# Side-chain swaps in a minibinder against a DUF3800 protein

The starting design was a 63-residue minibinder with three helices, set against a DUF3800 domain-containing protein from an unclassified member of the Parcubacteria group.

Target sequence: MIMQKLYCYVDESGQDSGSNHFVVVAVVNKDDQEELRKKIIEIENIVGAKKKWHKLRHTNRMAYLDLVLQKKVVSGEVFCAYYKKPIPYFFALVQATEKAIRQSAKEAYAVNIYVDGINKKEAKFLTNALRMSGISLPLVKSRRDESEPLIRLADMWAGCMRSALLKQKDARSIILRAKKEKYLIDMTS

Starting binder: MDIVEFLEKFTQNTLEALLKTALELAKSKKEKKKIIKVFLKQLSKSKKWSKKDVVEIIKSAMQ

Here is the predicted structure of the unmutated complex.
Amino acid sequence: MIMQKLYCYVDESGQDSGSNHFVVVAVVNKDDQEELRKKIIEIENIVGAKKKWHKLRHTNRMAYLDLVLQKKVVSGEVFCAYYKKPIPYFFALVQATEKAIRQSAKEAYAVNIYVDGINKKEAKFLTNALRMSGISLPLVKSRRDESEPLIRLADMWAGCMRSALLKQKDARSIILRAKKEKYLIDMTS
Amino acid sequence: MDIVEFLEKFTQNTLEALLKTALELAKSKKEKKKIIKVFLKQLSKSKKWSKKDVVEIIKSAMQ
Repeated sequence: MIMQKLYCYVDESGQDSGSNHFVVVAVVNKDDQEELRKKIIEIENIVGAKKKWHKLRHTNRMAYLDLVLQKKVVSGEVFCAYYKKPIPYFFALVQATEKAIRQSAKEAYAVNIYVDGINKKEAKFLTNALRMSGISLPLVKSRRDESEPLIRLADMWAGCMRSALLKQKDARSIILRAKKEKYLIDMTS
Repeated sequence: MDIVEFLEKFTQNTLEALLKTALELAKSKKEKKKIIKVFLKQLSKSKKWSKKDVVEIIKSAMQ
């Protein structure tokens, strides 16, 4: 049996007290990861934006996301969900990740899952929970945004969704555009 | 996002194990109490488990 190889890059936003929601973004894609990384790095170089969302100026944030939408980098493969607090954020991570993978997978698969900012205990929890929920995965690994452009992409969309939920006009506008263009899939609704 | 529908996917034993692990990850007694409170609230909305079932799930996970 030939199994499809999937790659899932996950980041979350909103663990701080300034937000009423946890946001989870999962980028689930196939095939040539290096070509995707090159495209993201090119965008980052054009915009001058190779940092996490919270470290970037507003204009760089918007320019990055606008260019990602314009060039359709991983279009239709960015999944987002948000959860009203209080909720254990690990359960939000498991549910959002599981749902994104199931919506992406069209046949038998094995998925490598890379999550920003988790320790060994957290990775073990996610691995066990996802396997118990029926996800076919070899392992869940922590991946730092400094070394992974696809984690940085997930971080940018998670930050943008958090800002949109806080009613920031530009963030709301770009999220609505991303949904309308079918670039970003909102799993919450 | 409807967390109740997600939680209903699991068997009682699996849910107990997942809750136990989540409580072990908690950094403080206060955080553990918040996790339990959220679980009680969400699972009480479930049609799959009775109030007695929910109490037993939480008791088992705390041991």

All structures and binding effects here are model predictions, and experiments might show otherwise. Residues numbered above 80 in this account belong to the target, and lower numbers to the binder.

The binder's Met1 formed a backbone hydrogen bond with Tyr82 in a target strand, and Lys9 made a salt bridge with Glu98. Ile3, Leu7, Leu18 and Phe39 gathered around the target's Phe91. The second helix lay along Phe125, while the third met the loop from Pro86 to Pro88. Each round altered the working design, the best one so far.

## Round 1: valine in place of Phe39

The binder with valine in place of Phe39 was predicted to be a far stronger hit than the start. The phenylalanine, in the third helix, had touched Phe91, whereas valine met Pro88. Ile3 also reached Pro88 and Ala22 reached Phe125, suggesting that the neighbors had settled more closely. The swap was kept.

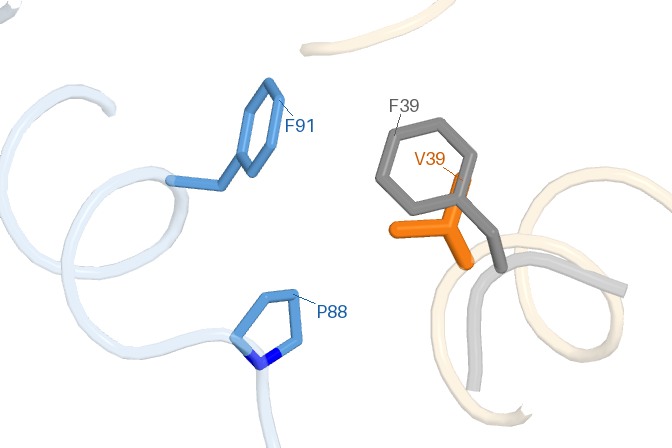
Valine in place of Phe39 near Pro88 and Phe91, with the old side chain gray, the new one orange and target residues blue. Throughout, dashed lines are the polar contacts of just the one model drawn; some don't hold up in repeat predictions, and the text doesn't count them.

## Round 2: glutamine in place of Leu25, threonine in place of Val38

With glutamine in place of Leu25 and threonine in place of Val38, predicted binding showed a large loss, and the binder could not be placed reliably. Leu25 had rested against Lys121, Glu122 and Phe125, and Val38 against the proline-containing loop. Both swaps made hydrophobic contacts polar, but their effects could not be separated. Neither was kept.

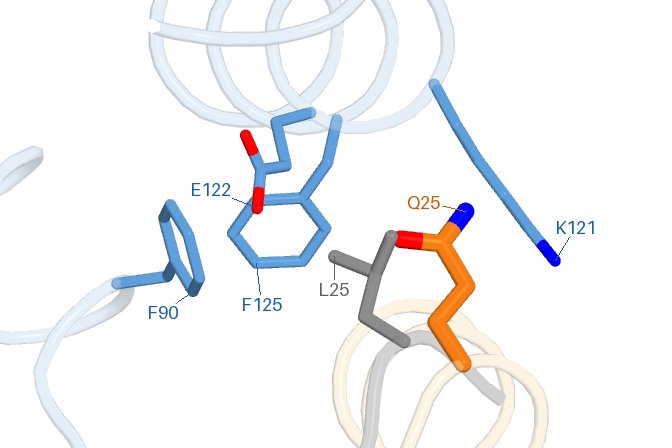
Glutamine in place of Leu25, overlaid on the earlier pose beside Phe90, Lys121, Glu122 and Phe125.

## Round 3: glutamine in place of Val38

With glutamine in place of Val38, predicted affinity rose. Both side chains touched Pro86, Ile87 and Pro88, so the contacts alone did not explain the gain. Perhaps the flexible glutamine lay along the loop while keeping its amide in water. It joined the working design.

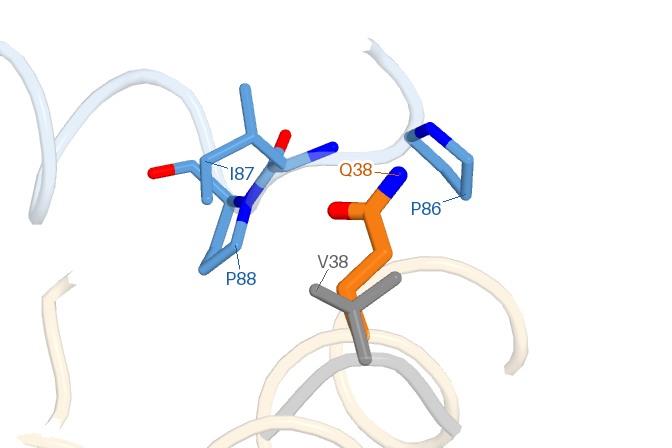
Glutamine in place of Val38 beside Pro86, Ile87 and Pro88.

## Round 4: leucine in place of Phe10

Leucine in place of Phe10 probably impaired binding, according to the prediction. From a binder loop, the ring had reached Met132 and Ser133 on a target helix. Leucine, apparently too short, made no lasting contact, and Gln38 lost Pro86. Phe10 stayed.

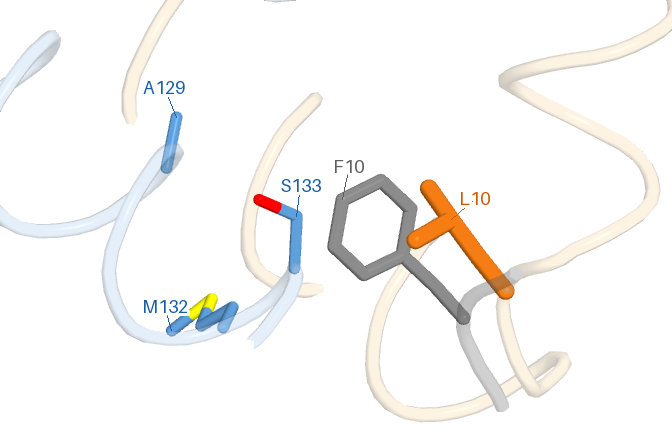
Leucine in place of Phe10 near Ala129, Met132 and Ser133.

## Round 5: methionine in place of Ala22

With methionine in place of Ala22, the target was expected to be held about equally tightly. Alanine, in the second helix, had touched Phe91 and Phe125. Methionine added Phe90, while Met1 and Leu15 gained contacts elsewhere. The extra packing brought no clear benefit, and the swap was set aside.

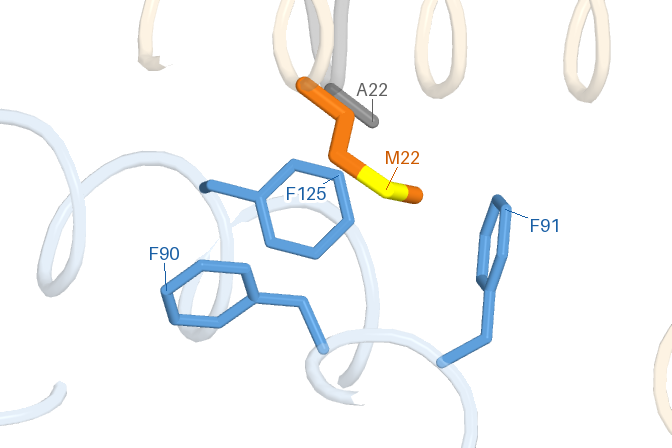
Methionine in place of Ala22 among Phe90, Phe91 and Phe125.

## Round 6: isoleucine in place of Gln38

The form with isoleucine in place of Gln38 was predicted to perform worse than the working design. It touched the same loop residues, although Ile3 lost Gln95. Like the original valine, isoleucine is hydrophobic and branches near the backbone, which may have suited this loop less well. Gln38 remained.

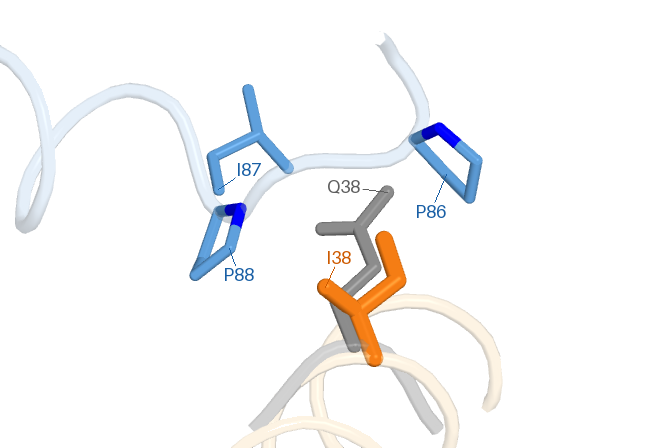
Isoleucine in place of Gln38 beside Pro86, Ile87 and Pro88.

## Round 7: tyrosine in place of Phe6

The binder with tyrosine in place of Phe6 was a weaker predicted hit. The ring, in the first helix, still met Val94 and Gln95, and tyrosine formed hydrogen bonds with Glu98 and Ser133. However, Ile3 lost Pro88 and Gln95. The new bonds may not have repaid that disturbance or the cost of taking a hydroxyl out of water. The swap was dropped.

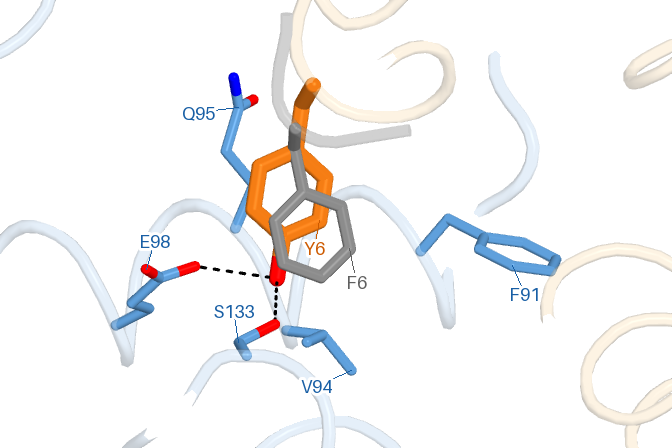
Tyrosine in place of Phe6 with Phe91, Val94, Gln95, Glu98 and Ser133.

## Round 8: tyrosine in place of Met1, methionine in place of Ile3

Tyrosine in place of Met1 together with methionine in place of Ile3 gave a large loss in computed binding. Tyr1 gained a hydrogen bond to Lys99 and contact with Gln95 but lacked the backbone bond to Tyr82. Met3 kept most of isoleucine's partners, losing Gln95. The missing backbone bond was a plausible cause, though neither swap was tested alone. Both were discarded.

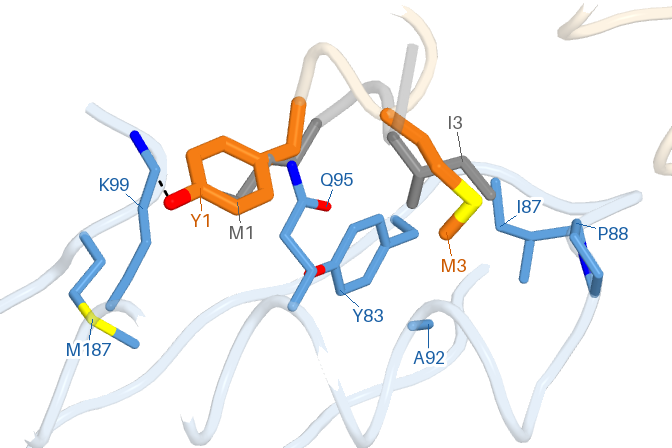
Tyrosine in place of Met1 and methionine in place of Ile3 near Tyr83, Ile87, Gln95 and Lys99.

## Round 9: glycine in place of Ala22

With glycine in place of Ala22, modelled affinity rose. Alanine had contacted Phe91 and Phe125, while glycine only grazed Phe90 and Phe125. Elsewhere, Ile35 reached Phe90, Met1 reached Ala81 and Met187, and Lys9 no longer sat near the like-charged Arg102, though Ile3 and Thr21 lost some packing. A subtle repositioning may have helped, but methionine's neutral result argued against a simple size rule. Gly22 was carried forward.

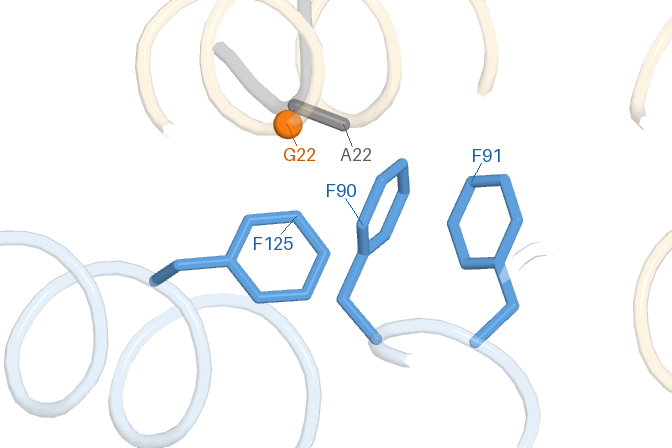
Glycine in place of Ala22 near Phe90, Phe91 and Phe125.

## Round 10: tyrosine in place of Gln38

Tyrosine in place of Gln38 was predicted to impair binding severely. It kept the loop contacts and added Phe91, but Met1 lost Ala81 and Met187, Ile3 lost Ile87, and Lys9 approached Arg102 again. The rigid ring may have gained local packing at the expense of the binder's N-terminal end. Glutamine was retained.

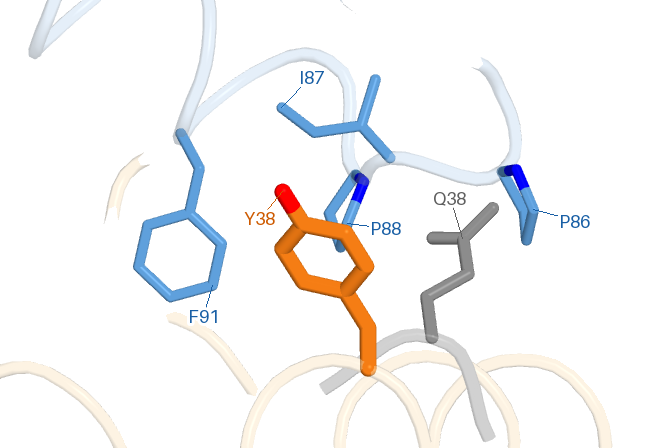
Tyrosine in place of Gln38 with Pro86, Ile87, Pro88 and Phe91.

## Round 11: leucine in place of Phe10

With leucine in place of Phe10, now alongside Gly22, the target was expected to be held more weakly. Leucine merely brushed Met132 and Ser133, and Gln42 lost a hydrogen bond to the backbone of Pro86. Seeing this outcome in two backgrounds supported the idea that the ring's reach mattered. Phe10 stayed again.

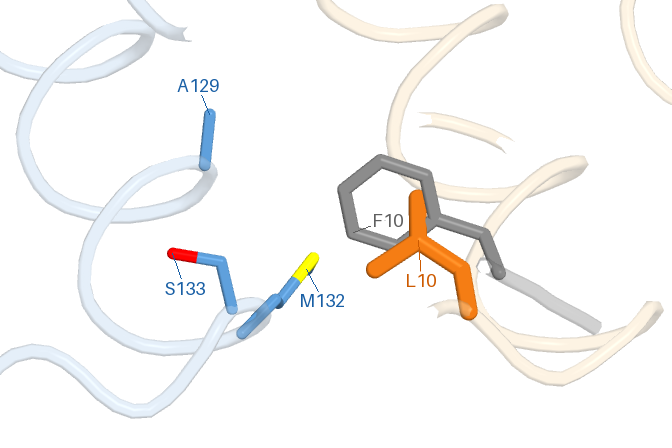
Leucine in place of Phe10 beside Ala129, Met132 and Ser133.

## Round 12: alanine in place of Leu25

The form with alanine in place of Leu25 performed far worse in the prediction. Alanine still touched Lys121 and Glu122 but missed Phe90 and Phe125, probably leaving those rings poorly covered even though Thr21 regained Phe125. The swap was rejected.

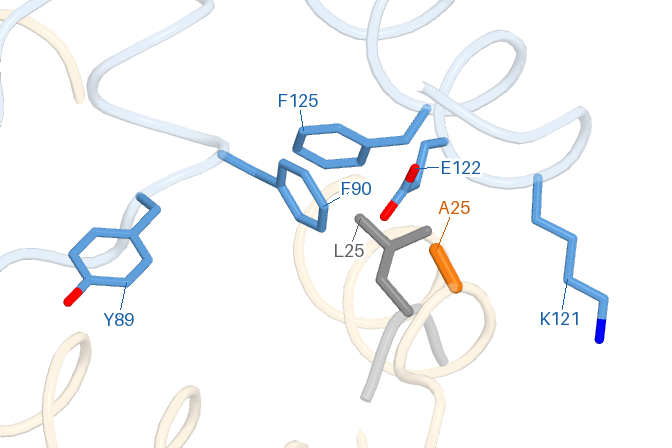
Alanine in place of Leu25 near Tyr89, Phe90, Lys121, Glu122 and Phe125.

## Round 13: tryptophan in place of Leu25

The binder with tryptophan in place of Leu25 was a weaker predicted hit than the working design. Tryptophan kept Phe90, Glu122 and Phe125 and reached Leu93 and Leu126, but gave up Lys121. Taken with alanine, this suggested a site that preferred a medium-sized hydrophobic group. Leu25 remained.

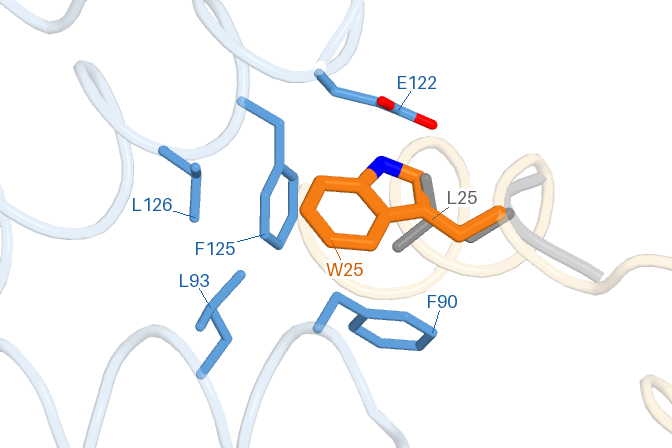
Tryptophan in place of Leu25 with Phe90, Leu93, Glu122, Phe125 and Leu126, the old binder overlaid on the new pose.

## Round 14: leucine in place of Ile3, phenylalanine in place of Leu7

Leucine in place of Ile3 together with phenylalanine in place of Leu7 gave a gain in predicted binding. Leu3 added Pro88 to isoleucine's contacts with Ile87, Phe91 and Gln95. Phe7 met Phe91, as leucine had, now pairing two aromatic rings. Val39 also reached Phe91 and Glu24 formed a backbone hydrogen bond to Lys121, while Met1, Ile35 and Gln42 lost contacts. Better enclosure of Phe91 may have been responsible, but neither swap could be credited alone. Both entered the working design.

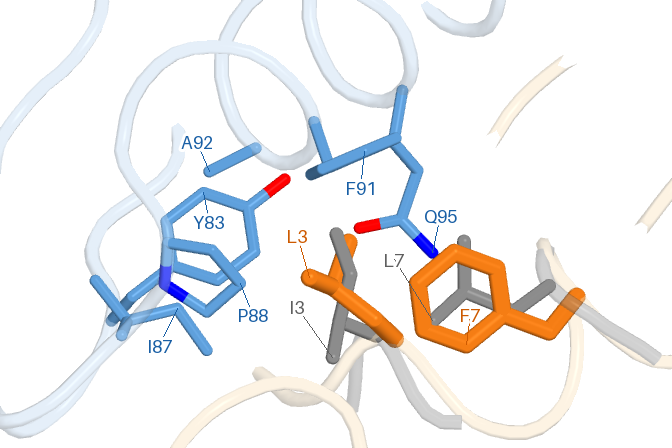
Leucine in place of Ile3 and phenylalanine in place of Leu7 around Ile87, Pro88, Phe91 and Gln95.

## Round 15: tryptophan in place of Glu24

With tryptophan in place of Glu24, predicted affinity fell sharply and no dependable binding arrangement emerged. Glu24, in the second helix, had bonded to Lys121 through its backbone, which tryptophan could in principle also do. Added bulk or the loss of negative charge near that lysine might have been the cause. Glu24 was kept.

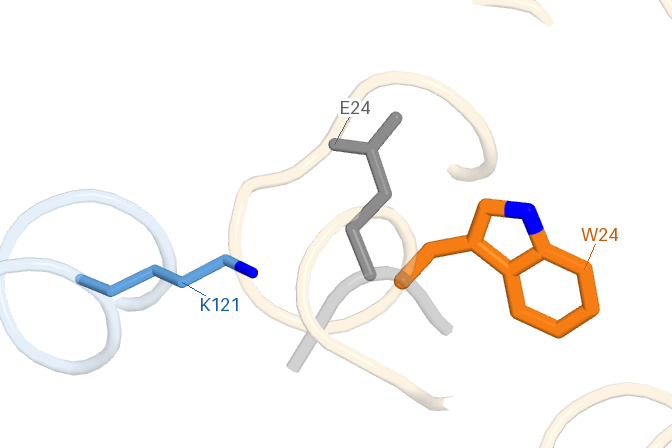
Tryptophan in place of Glu24 near Lys121, overlaid on the earlier pose.

## Round 16: tyrosine in place of Val39

Tyrosine in place of Val39 probably made little difference to modelled binding. Both touched Pro88 and Phe91, though Leu18 lost Phe125. A ring could evidently fit here in this design, so the first round's gain did not imply a general need for a small side chain. Val39 stayed.

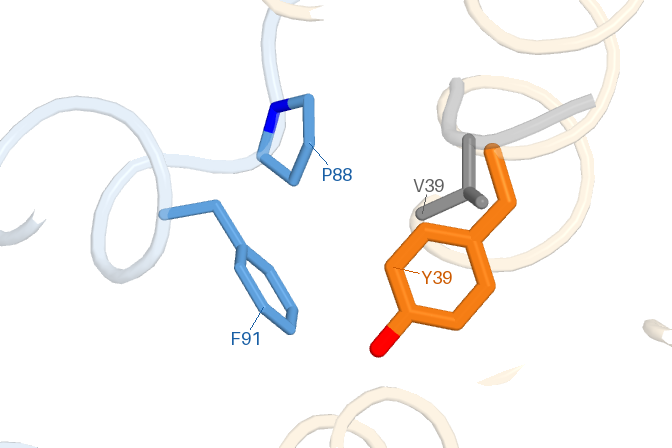
Tyrosine in place of Val39 beside Pro88 and Phe91.

## Round 17: lysine in place of Leu3

With lysine in place of Leu3, the target was expected to be held far more weakly. Lysine left Pro88, Phe91 and Gln95 for Lys84 and Pro86, kept Ile87, and bonded to the backbone of Lys85. The binder shifted, and Met1 lost its backbone bond to Tyr82. The charge was probably unwelcome in leucine's hydrophobic site, and the swap was discarded.

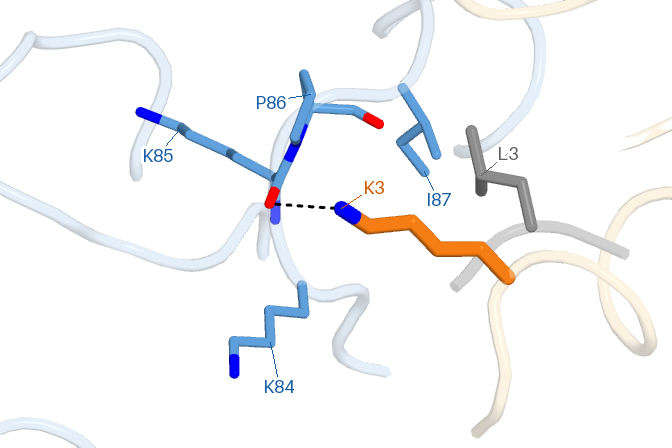
Lysine in place of Leu3 with Lys84, Lys85, Pro86 and Ile87, the old binder overlaid on the new pose.

## The resulting design

The best design came from round 14 and carried Leu3, Phe7, Gly22, Gln38 and Val39. It was predicted to bind far better than the start, with a confidently modelled interface.

Final binder: MDLVEFFEKFTQNTLEALLKTGLELAKSKKEKKKIIKQVLKQLSKSKKWSKKDVVEIIKSAMQ

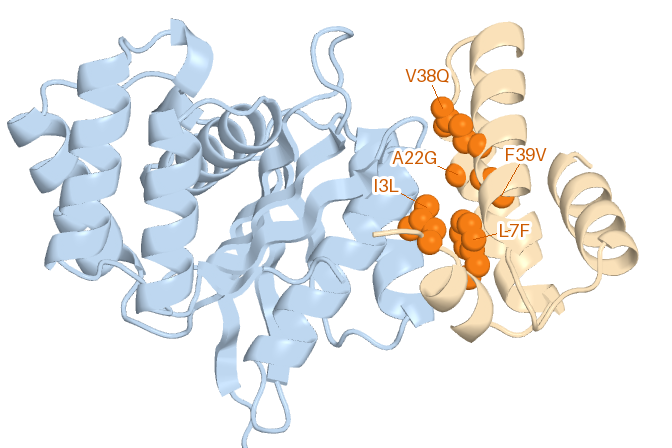
The whole final complex, with the target pale blue, the binder pale orange and side chains that differ from the start as orange spheres.

## What this target wanted

The predictions favored hydrophobic packing around the target's Phe91, supplied by Leu3, Phe7, Leu18, Leu19 and Val39. They preferred a medium-sized hydrophobic side chain at position 25 against Phe90 and Phe125, and phenylalanine at positions 6 and 10, facing Val94 and Met132 respectively. Flexible, polar glutamine did best beside the proline-containing loop at position 38. Glycine did best at 22, while 39 accepted valine or tyrosine. Met1's backbone bond to Tyr82 and Lys9's salt bridge with Glu98 were present at both start and finish.

The predictions disfavored lysine at 3, tyrosine at 6, leucine at 10, tryptophan at 24, alanine or tryptophan at 25, and branched or aromatic hydrophobic groups at 38. Extra contacts and new hydrogen bonds did not guarantee better predicted binding, particularly when packing elsewhere was lost.